The target is a TusA family sulfurtransferase from Succinivibrionaceae. The site is a mostly helical surface, met here by an antibody Fv.

Target sequence: MNKDIDTVGLRCPEPLMVVRREMRNLSNGDTLTVKADDPSTDRDFELLCIHMGYKMLKKDLKGPVLSFVMQK

Starting Fv: VH: EVQLVQSGAEVKKPGSSVKVSCKASGGNSRSSSSSWVRQAPGQGLEWMGVISLITGLTNYAQKFQGRVTITADESTSTAYMELSSLRSEDTAVYYCARHDGMDGELLYWGQGTLVTVSS VL: NFMLTQPHSVSESPGKTVTISCTRSSGSIEDFDVQWYQQRPGSAPTTVIYEDGKRASGVPDRFSGSIDSSSNSASLTISGLKTEDEADYYCQSLDFSTNVRVFGGGTKLTVL

Folding the sequences together gives this model.
Amino acid sequence: MNKDIDTVGLRCPEPLMVVRREMRNLSNGDTLTVKADDPSTDRDFELLCIHMGYKMLKKDLKGPVLSFVMQK
Amino acid sequence: EVQLVQSGAEVKKPGSSVKVSCKASGGNSRSSSSSWVRQAPGQGLEWMGVISLITGLTNYAQKFQGRVTITADESTSTAYMELSSLRSEDTAVYYCARHDGMDGELLYWGQGTLVTVSS
Amino acid sequence: NFMLTQPHSVSESPGKTVTISCTRSSGSIEDFDVQWYQQRPGSAPTTVIYEDGKRASGVPDRFSGSIDSSSNSASLTISGLKTEDEADYYCQSLDFSTNVRVFGGGTKLTVL
């Protein structure tokens, strides 16, 4: 299953905590697609994946809106 | 179930370095990350750092930043932790832990490696 | 930065129930999951509970974990105590602000 969420306009730590909360509610193997425009999200989401064992499947860092696909 | 076997005990002098290995075997799931935790004699558990087995990216506790290097060789299913500039307070049992590939908060622990730092 | 505070020791008789607490000093216990590890004397830790209340493989169902948001704490409950349960128990949660997996100070369980 995949869920899309939009964190554009949110700033550290809000995008991280939104993503963390959504990932907690997913089943193993589900994906979360996230849009963000806070530059810190690239680092924060990678660290979250390292610590929680999530997989970063895709990143698109081109342009003012960043996009990520993470798998639980 | 994955089994983790660590390298043997070491005695080191202050100012030297130690490199502890942790080989994984068994089980059908691929681990997502490998962590290192230490325990000084009579003390509690202290987290040192982690490596992603998928990307190779690392994160270290600030206390160890600059002295610890965590690496992995997935062709041999082995993770390594190297701690440099050893001091007597680095005397501890060093544990590796593997994060389950499906349940990333589930850890499997190695048997521990005693590192003694003395002159 | 937060700490996880556990009682230094607890004791109880075989067959009874014990609860070990783990209180987070600042921020919410709900921010990241709580794990519990058992360490028997002279042995490596083993995982008993992960993700607040999930038992690791092979852990008897008499071990359970829970969260109490009102007291900002987690608990490990062991019912039907056996002498083999005598060990040190550590809780753990992630502190993302410092990128550290924080352990509680540990609780020595004595089964009398």

Every structure and binding outcome here is computed, not measured. Numbering is sequential along each chain. Initially, the heavy chain gathers around target I50, while the light chain reaches target R20, R24 and H51. Each trial modifies the reference, the best design so far.

## Trial 1

Q: Does heavy-chain S31N bind more tightly or more loosely than the reference?

A: More loosely, by prediction, so serine stays. Neither residue at this CDR-H1 position holds a steady target contact, leaving the loss unexplained.

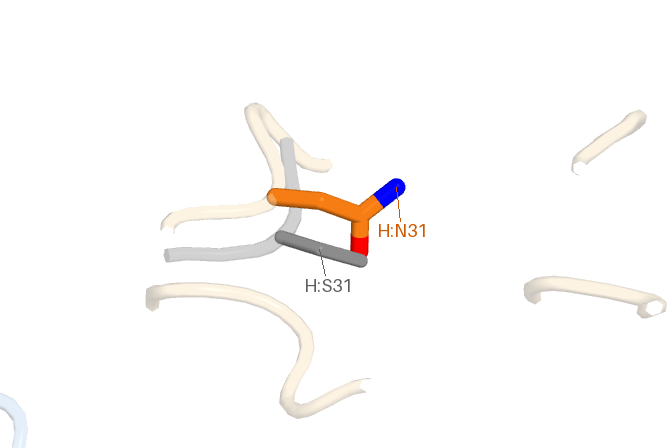
Heavy-chain S31N, with the old binder overlaid on the new pose: old side chain gray, new orange, and no target residue (otherwise blue) near enough to draw. These views use one predicted model apiece and draw its polar contacts as dashes; the text follows the consensus of the predictions, so the two can differ.

## Trial 2

Q: Verdict on light-chain L94I?

A: Predicted to be detrimental, and dropped. Both CDR-L3 side chains rest against target H51. Elsewhere, heavy-chain H99 replaces heavy-chain S33 in hydrogen bonding to target I50's backbone. Isoleucine's different branching may disturb the surrounding fit.

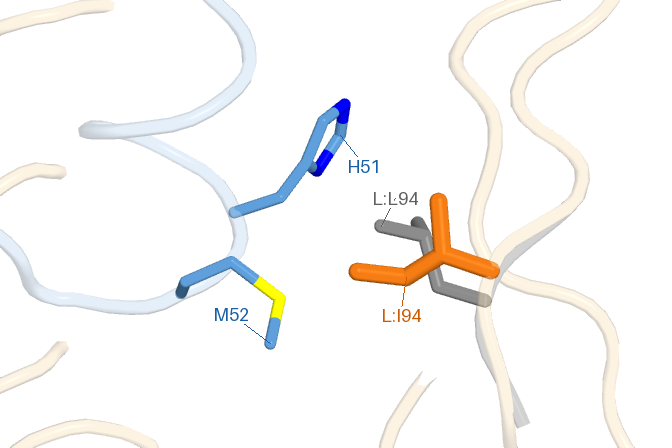
Light-chain L94I beside target H51 and M52.

## Trial 3

Q: Does heavy-chain S33F give the target a stronger partner?

A: No, a far weaker one is predicted, and serine stays. This CDR-H1 serine hydrogen bonds to target I50's backbone, whereas the variant cannot be placed confidently. Phenylalanine lacks the hydroxyl, and its rigid ring may not fit.

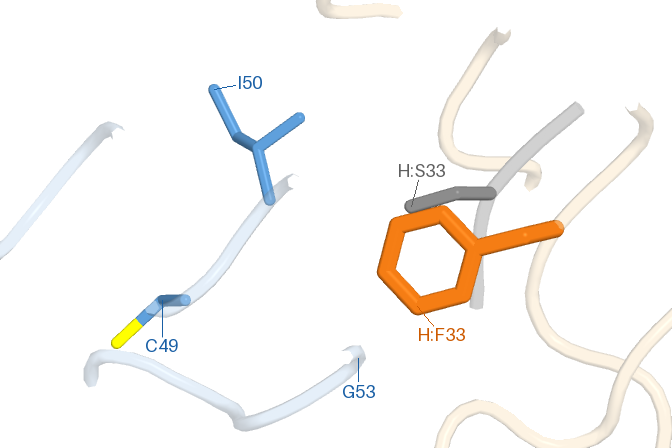
Heavy-chain S33F with target C49, I50 and G53.

## Trial 4

Q: Heavy-chain G104S + light-chain F32I + light-chain N99L: keep or toss?

A: Keep; predicted binding improves greatly, making this the reference. In CDR-L3, asparagine meets only target L47, while leucine covers L16, D44 and L47, and its backbone hydrogen bonds to H51. In CDR-H3, serine settles against target M52, which glycine only grazes. In CDR-L1, isoleucine trades phenylalanine's packing against target R20, L48 and M52 for a backbone hydrogen bond to R20.

Heavy-chain T58 also gains a backbone hydrogen bond to target R43. Burying the target's leucines plausibly helps, but no single substitution can take the credit.

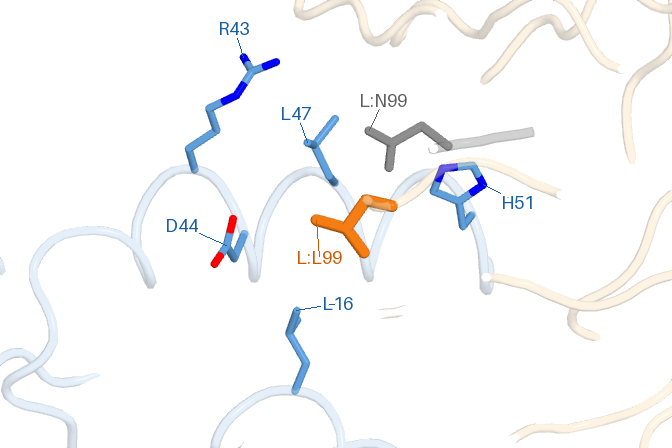
Light-chain N99L among target L16, R43, D44, L47 and H51.

## Trial 5

Q: How would you describe the impact of light-chain S97G?

A: Negligible in the model, so the reference stands. Both residues in CDR-L3 merely brush target C12 and P13, suggesting the hydroxyl contributes little.

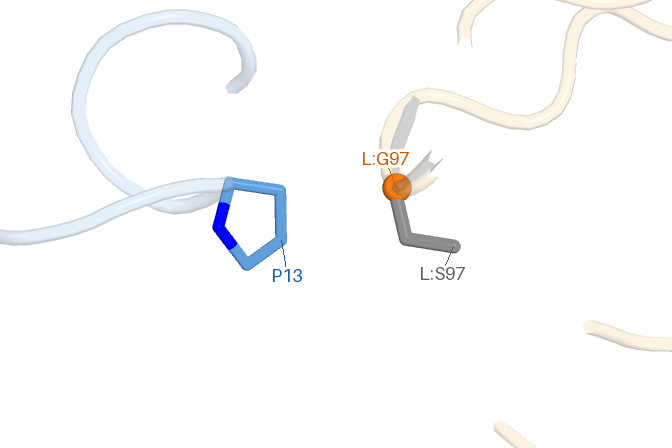
Light-chain S97G near target P13.

## Trial 6

Q: Does light-chain D31W tighten or loosen binding?

A: Neither; predicted binding is similar, and aspartate stays. Both CDR-L1 residues touch target M17. Tryptophan swaps a salt bridge with target R21 for packing against it, possibly an even trade.

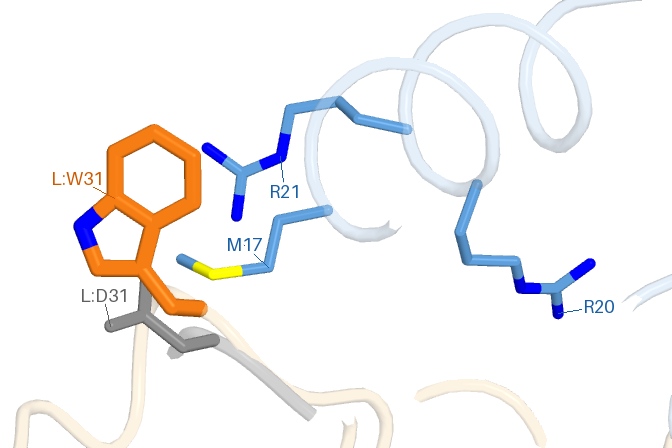
Light-chain D31W with target M17, R20 and R21.

## Trial 7

Q: Verdict on heavy-chain S33L + heavy-chain S104N + light-chain D52W?

A: Detrimental, as computed, and not adopted. The new leucine and asparagine preserve contact with target I50 and M52, respectively, but tryptophan forfeits the CDR-L2 salt bridge to target R24. Other heavy-chain packing around target I50 and H51 also disappears. Either loss could matter.

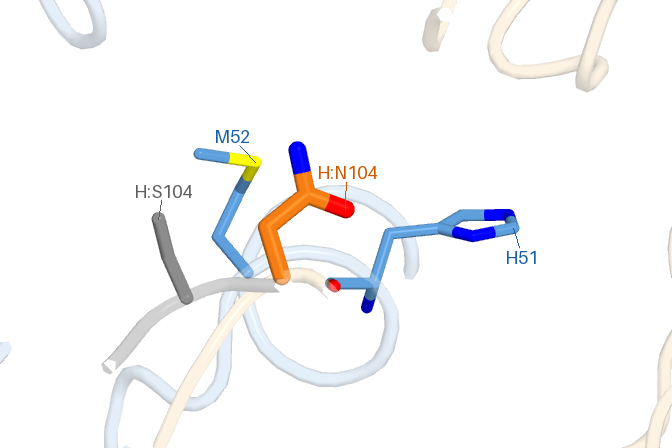
Heavy-chain S104N beside target H51 and M52.

## Trial 8

Q: Does heavy-chain V50Y + heavy-chain L57S + light-chain D31E make a stronger partner?

A: No, the prediction is much weaker, and the reference holds. In CDR-H2, valine contacts target I50, and leucine spans target E46, L47 and I50; the light-chain aspartate pairs with target R21. No reliable pose emerges for the variant, so crowding by tyrosine and lost leucine packing remain guesses.

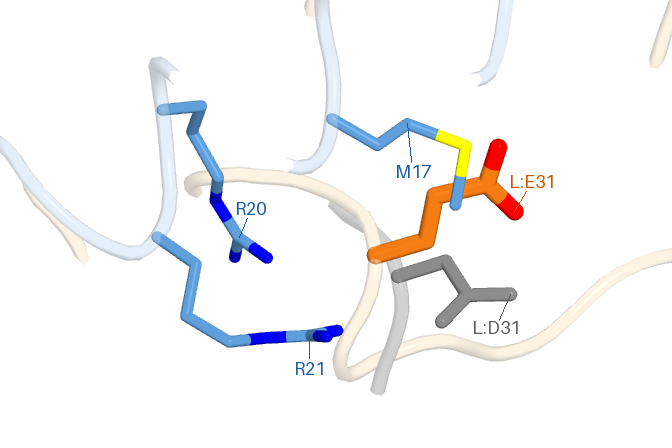
Light-chain D31E, overlaid on the earlier design's pose, with target M17, R20 and R21.

## Trial 9

Q: Light-chain D31Q: keep or toss?

A: Either; modelled binding is about equal, so the reference is retained. Glutamine keeps contact with target M17 but loses the R21 salt bridge. Together with the tryptophan result, this suggests the bridge is dispensable.

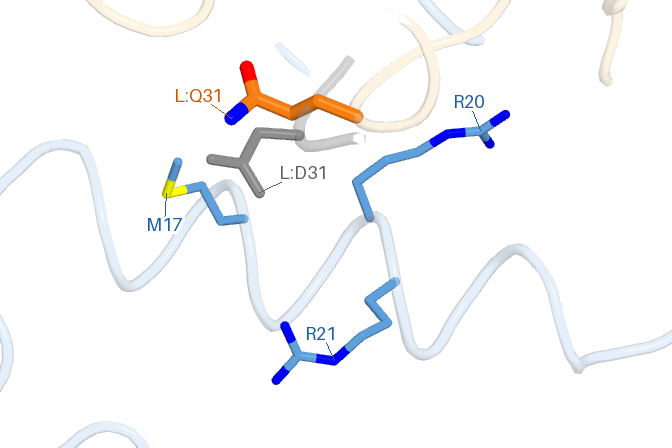
Light-chain D31Q with target M17, R20 and R21.

## Trial 10

Q: What is the impact of heavy-chain H99M?

A: Positive, by prediction, and it becomes the reference. Histidine in CDR-H3 only skims target I50 and G53, whereas methionine lies against I50 and H51. A flexible, nonpolar side chain probably fills this space better, although heavy-chain L57 loses its contact with target I50.

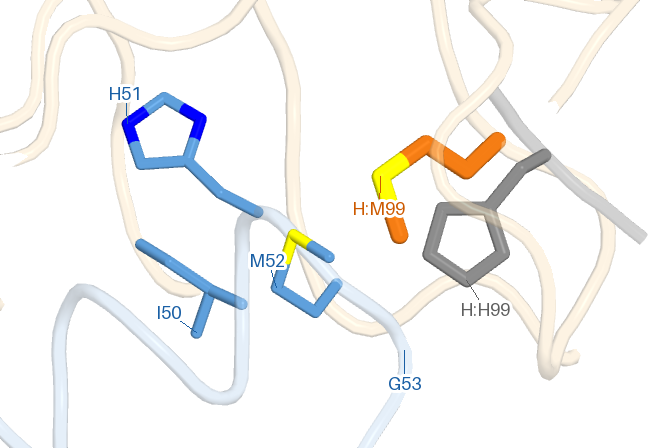
Heavy-chain H99M with target I50, H51, M52 and G53.

## Trial 11

Q: Does heavy-chain L57D + light-chain L94I + light-chain R101W bind more tightly or more loosely?

A: Far more loosely in the model, so it is discarded. The CDR-L3 arginine hydrogen bonds to both backbone and side chain of target H51; tryptophan hardly reaches it, and isoleucine loses leucine's hold on it. Aspartate in CDR-H2 meets target I50 instead of R43 and L47. The pose shifts and hydrogen bonds to target R43 vanish, perhaps because several anchors change together.

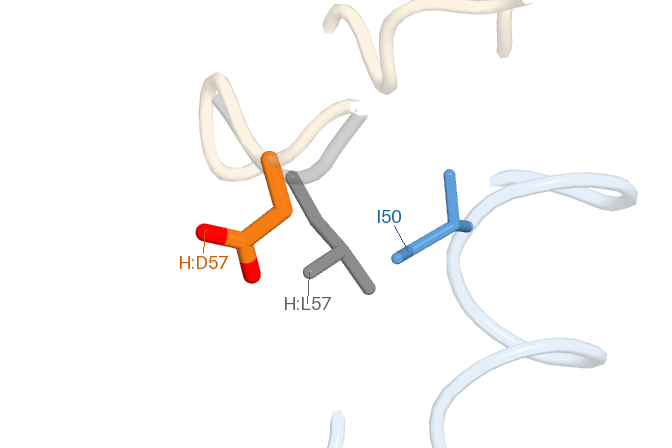
Heavy-chain L57D near target I50, with the old binder overlaid on the new pose.

## Trial 12

Q: Verdict on heavy-chain M102H + light-chain D31Y + light-chain R101S?

A: Expected to be detrimental; none is kept. Histidine in CDR-H3 exchanges contact with target N28 for K72 and a hydrogen bond to G53's backbone. Tyrosine loses target M17, serine loses arginine's grip on target H51, and heavy-chain M99 leaves target I50 and H51. The reduced hold on H51 is a plausible cause, though not isolated.

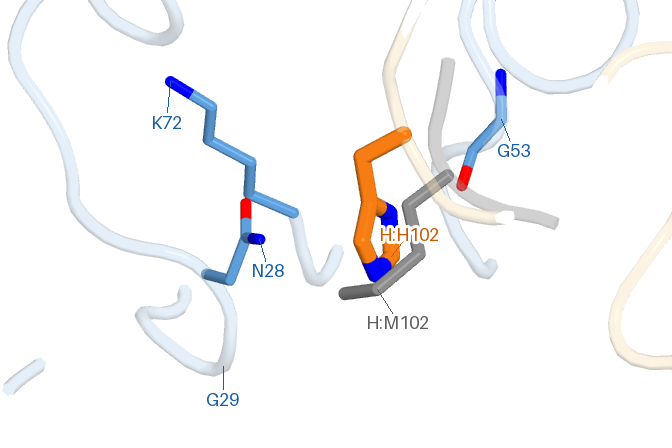
Heavy-chain M102H with target N28, G29, G53 and K72.

## Trial 13

Q: Does heavy-chain S33R + G101A + S104T give the target a stronger partner?

A: No, a weaker one is predicted, so the reference stays. Arginine adds a hydrogen bond to target I50's backbone, alanine loses a faint contact with target G53, and threonine still meets target M52. Heavy-chain M99 loses its packing against target I50 and H51, possibly displaced by the larger residues.

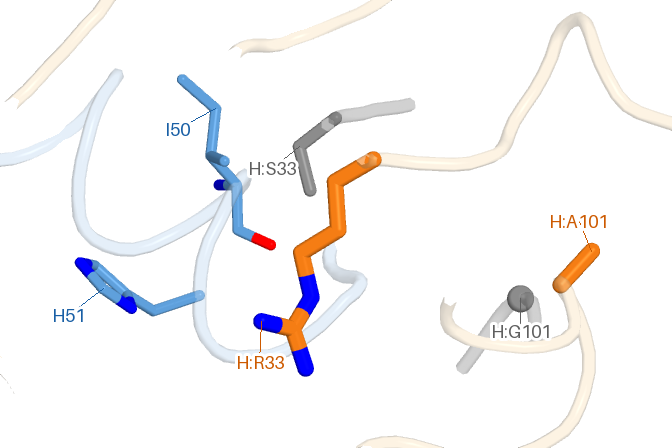
Heavy-chain S33R + G101A with target I50 and H51.

## Trial 14

Q: Light-chain I32M + D33W + R101H: keep or toss?

A: Toss; computed binding worsens sharply. Methionine replaces a backbone hydrogen bond to target R20 with packing against R20 and M52. Tryptophan removes the CDR-L1 salt bridges to target R20 and R24, and histidine scarcely contacts target H51. Losing two polar anchors probably outweighs the added packing.

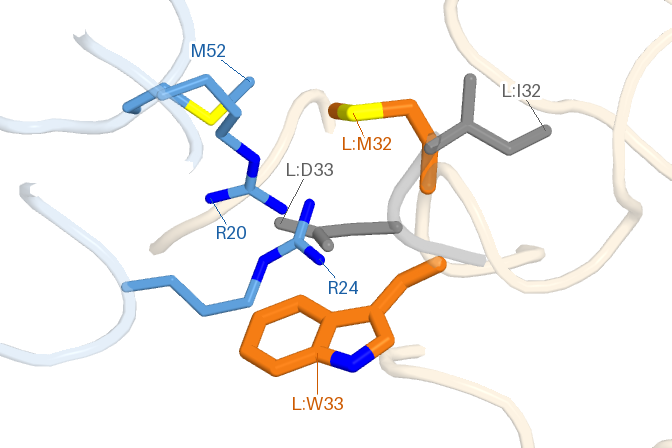
Light-chain I32M + D33W with target R20, R24 and M52.

## Trial 15

Q: How does heavy-chain T55R + heavy-chain N59E + light-chain F96D affect binding?

A: Very negatively, by prediction, and the set is rejected. The new residues form salt bridges with target E46, R43 and R20, respectively. However, the CDR-L3 phenylalanine's packing against target M17 and L48 goes, as do two light-chain backbone hydrogen bonds to target R20. Charges are costly to pull out of water, so the bridges may not repay these losses.

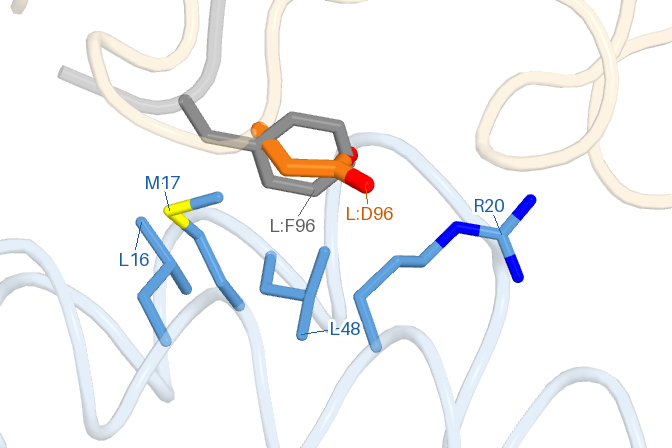
Light-chain F96D with target L16, M17, R20 and L48.

## The resulting design

The best design carries heavy-chain H99M + G104S and light-chain F32I + N99L. It has a confidently modelled interface and is predicted to bind far better than the start.

Final Fv: VH: EVQLVQSGAEVKKPGSSVKVSCKASGGNSRSSSSSWVRQAPGQGLEWMGVISLITGLTNYAQKFQGRVTITADESTSTAYMELSSLRSEDTAVYYCARMDGMDSELLYWGQGTLVTVSS VL: NFMLTQPHSVSESPGKTVTISCTRSSGSIEDIDVQWYQQRPGSAPTTVIYEDGKRASGVPDRFSGSIDSSSNSASLTISGLKTEDEADYYCQSLDFSTLVRVFGGGTKLTVL

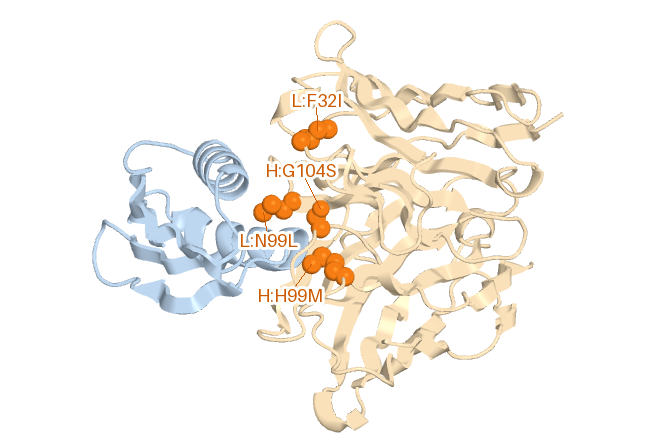
The final complex, with the target pale blue, the binder pale orange and substituted side chains as orange spheres.

The predictions favor nonpolar cover for the target's helices: heavy-chain M99 against target I50 and H51, light-chain L99 against target L16 and L47, and light-chain F96 against target M17 and L48. Of these, only M99 is tested alone. Heavy-chain V50, L57 and the small S104 extend the packing.

They also favor retaining polar anchors: acidic light-chain D33 and D52 facing the target's R20 and R24 patch, and the long, hydrogen-bonding light-chain R101 at target H51. Light-chain positions 31 and 97 tolerate the single substitutions tried.

They disfavor asparagine at heavy-chain 31, isoleucine at light-chain 94 and bulk at heavy-chain 33, especially phenylalanine. Judging from combined substitutions, they also argue against replacing the polar anchors or trading nonpolar packing for extra salt bridges.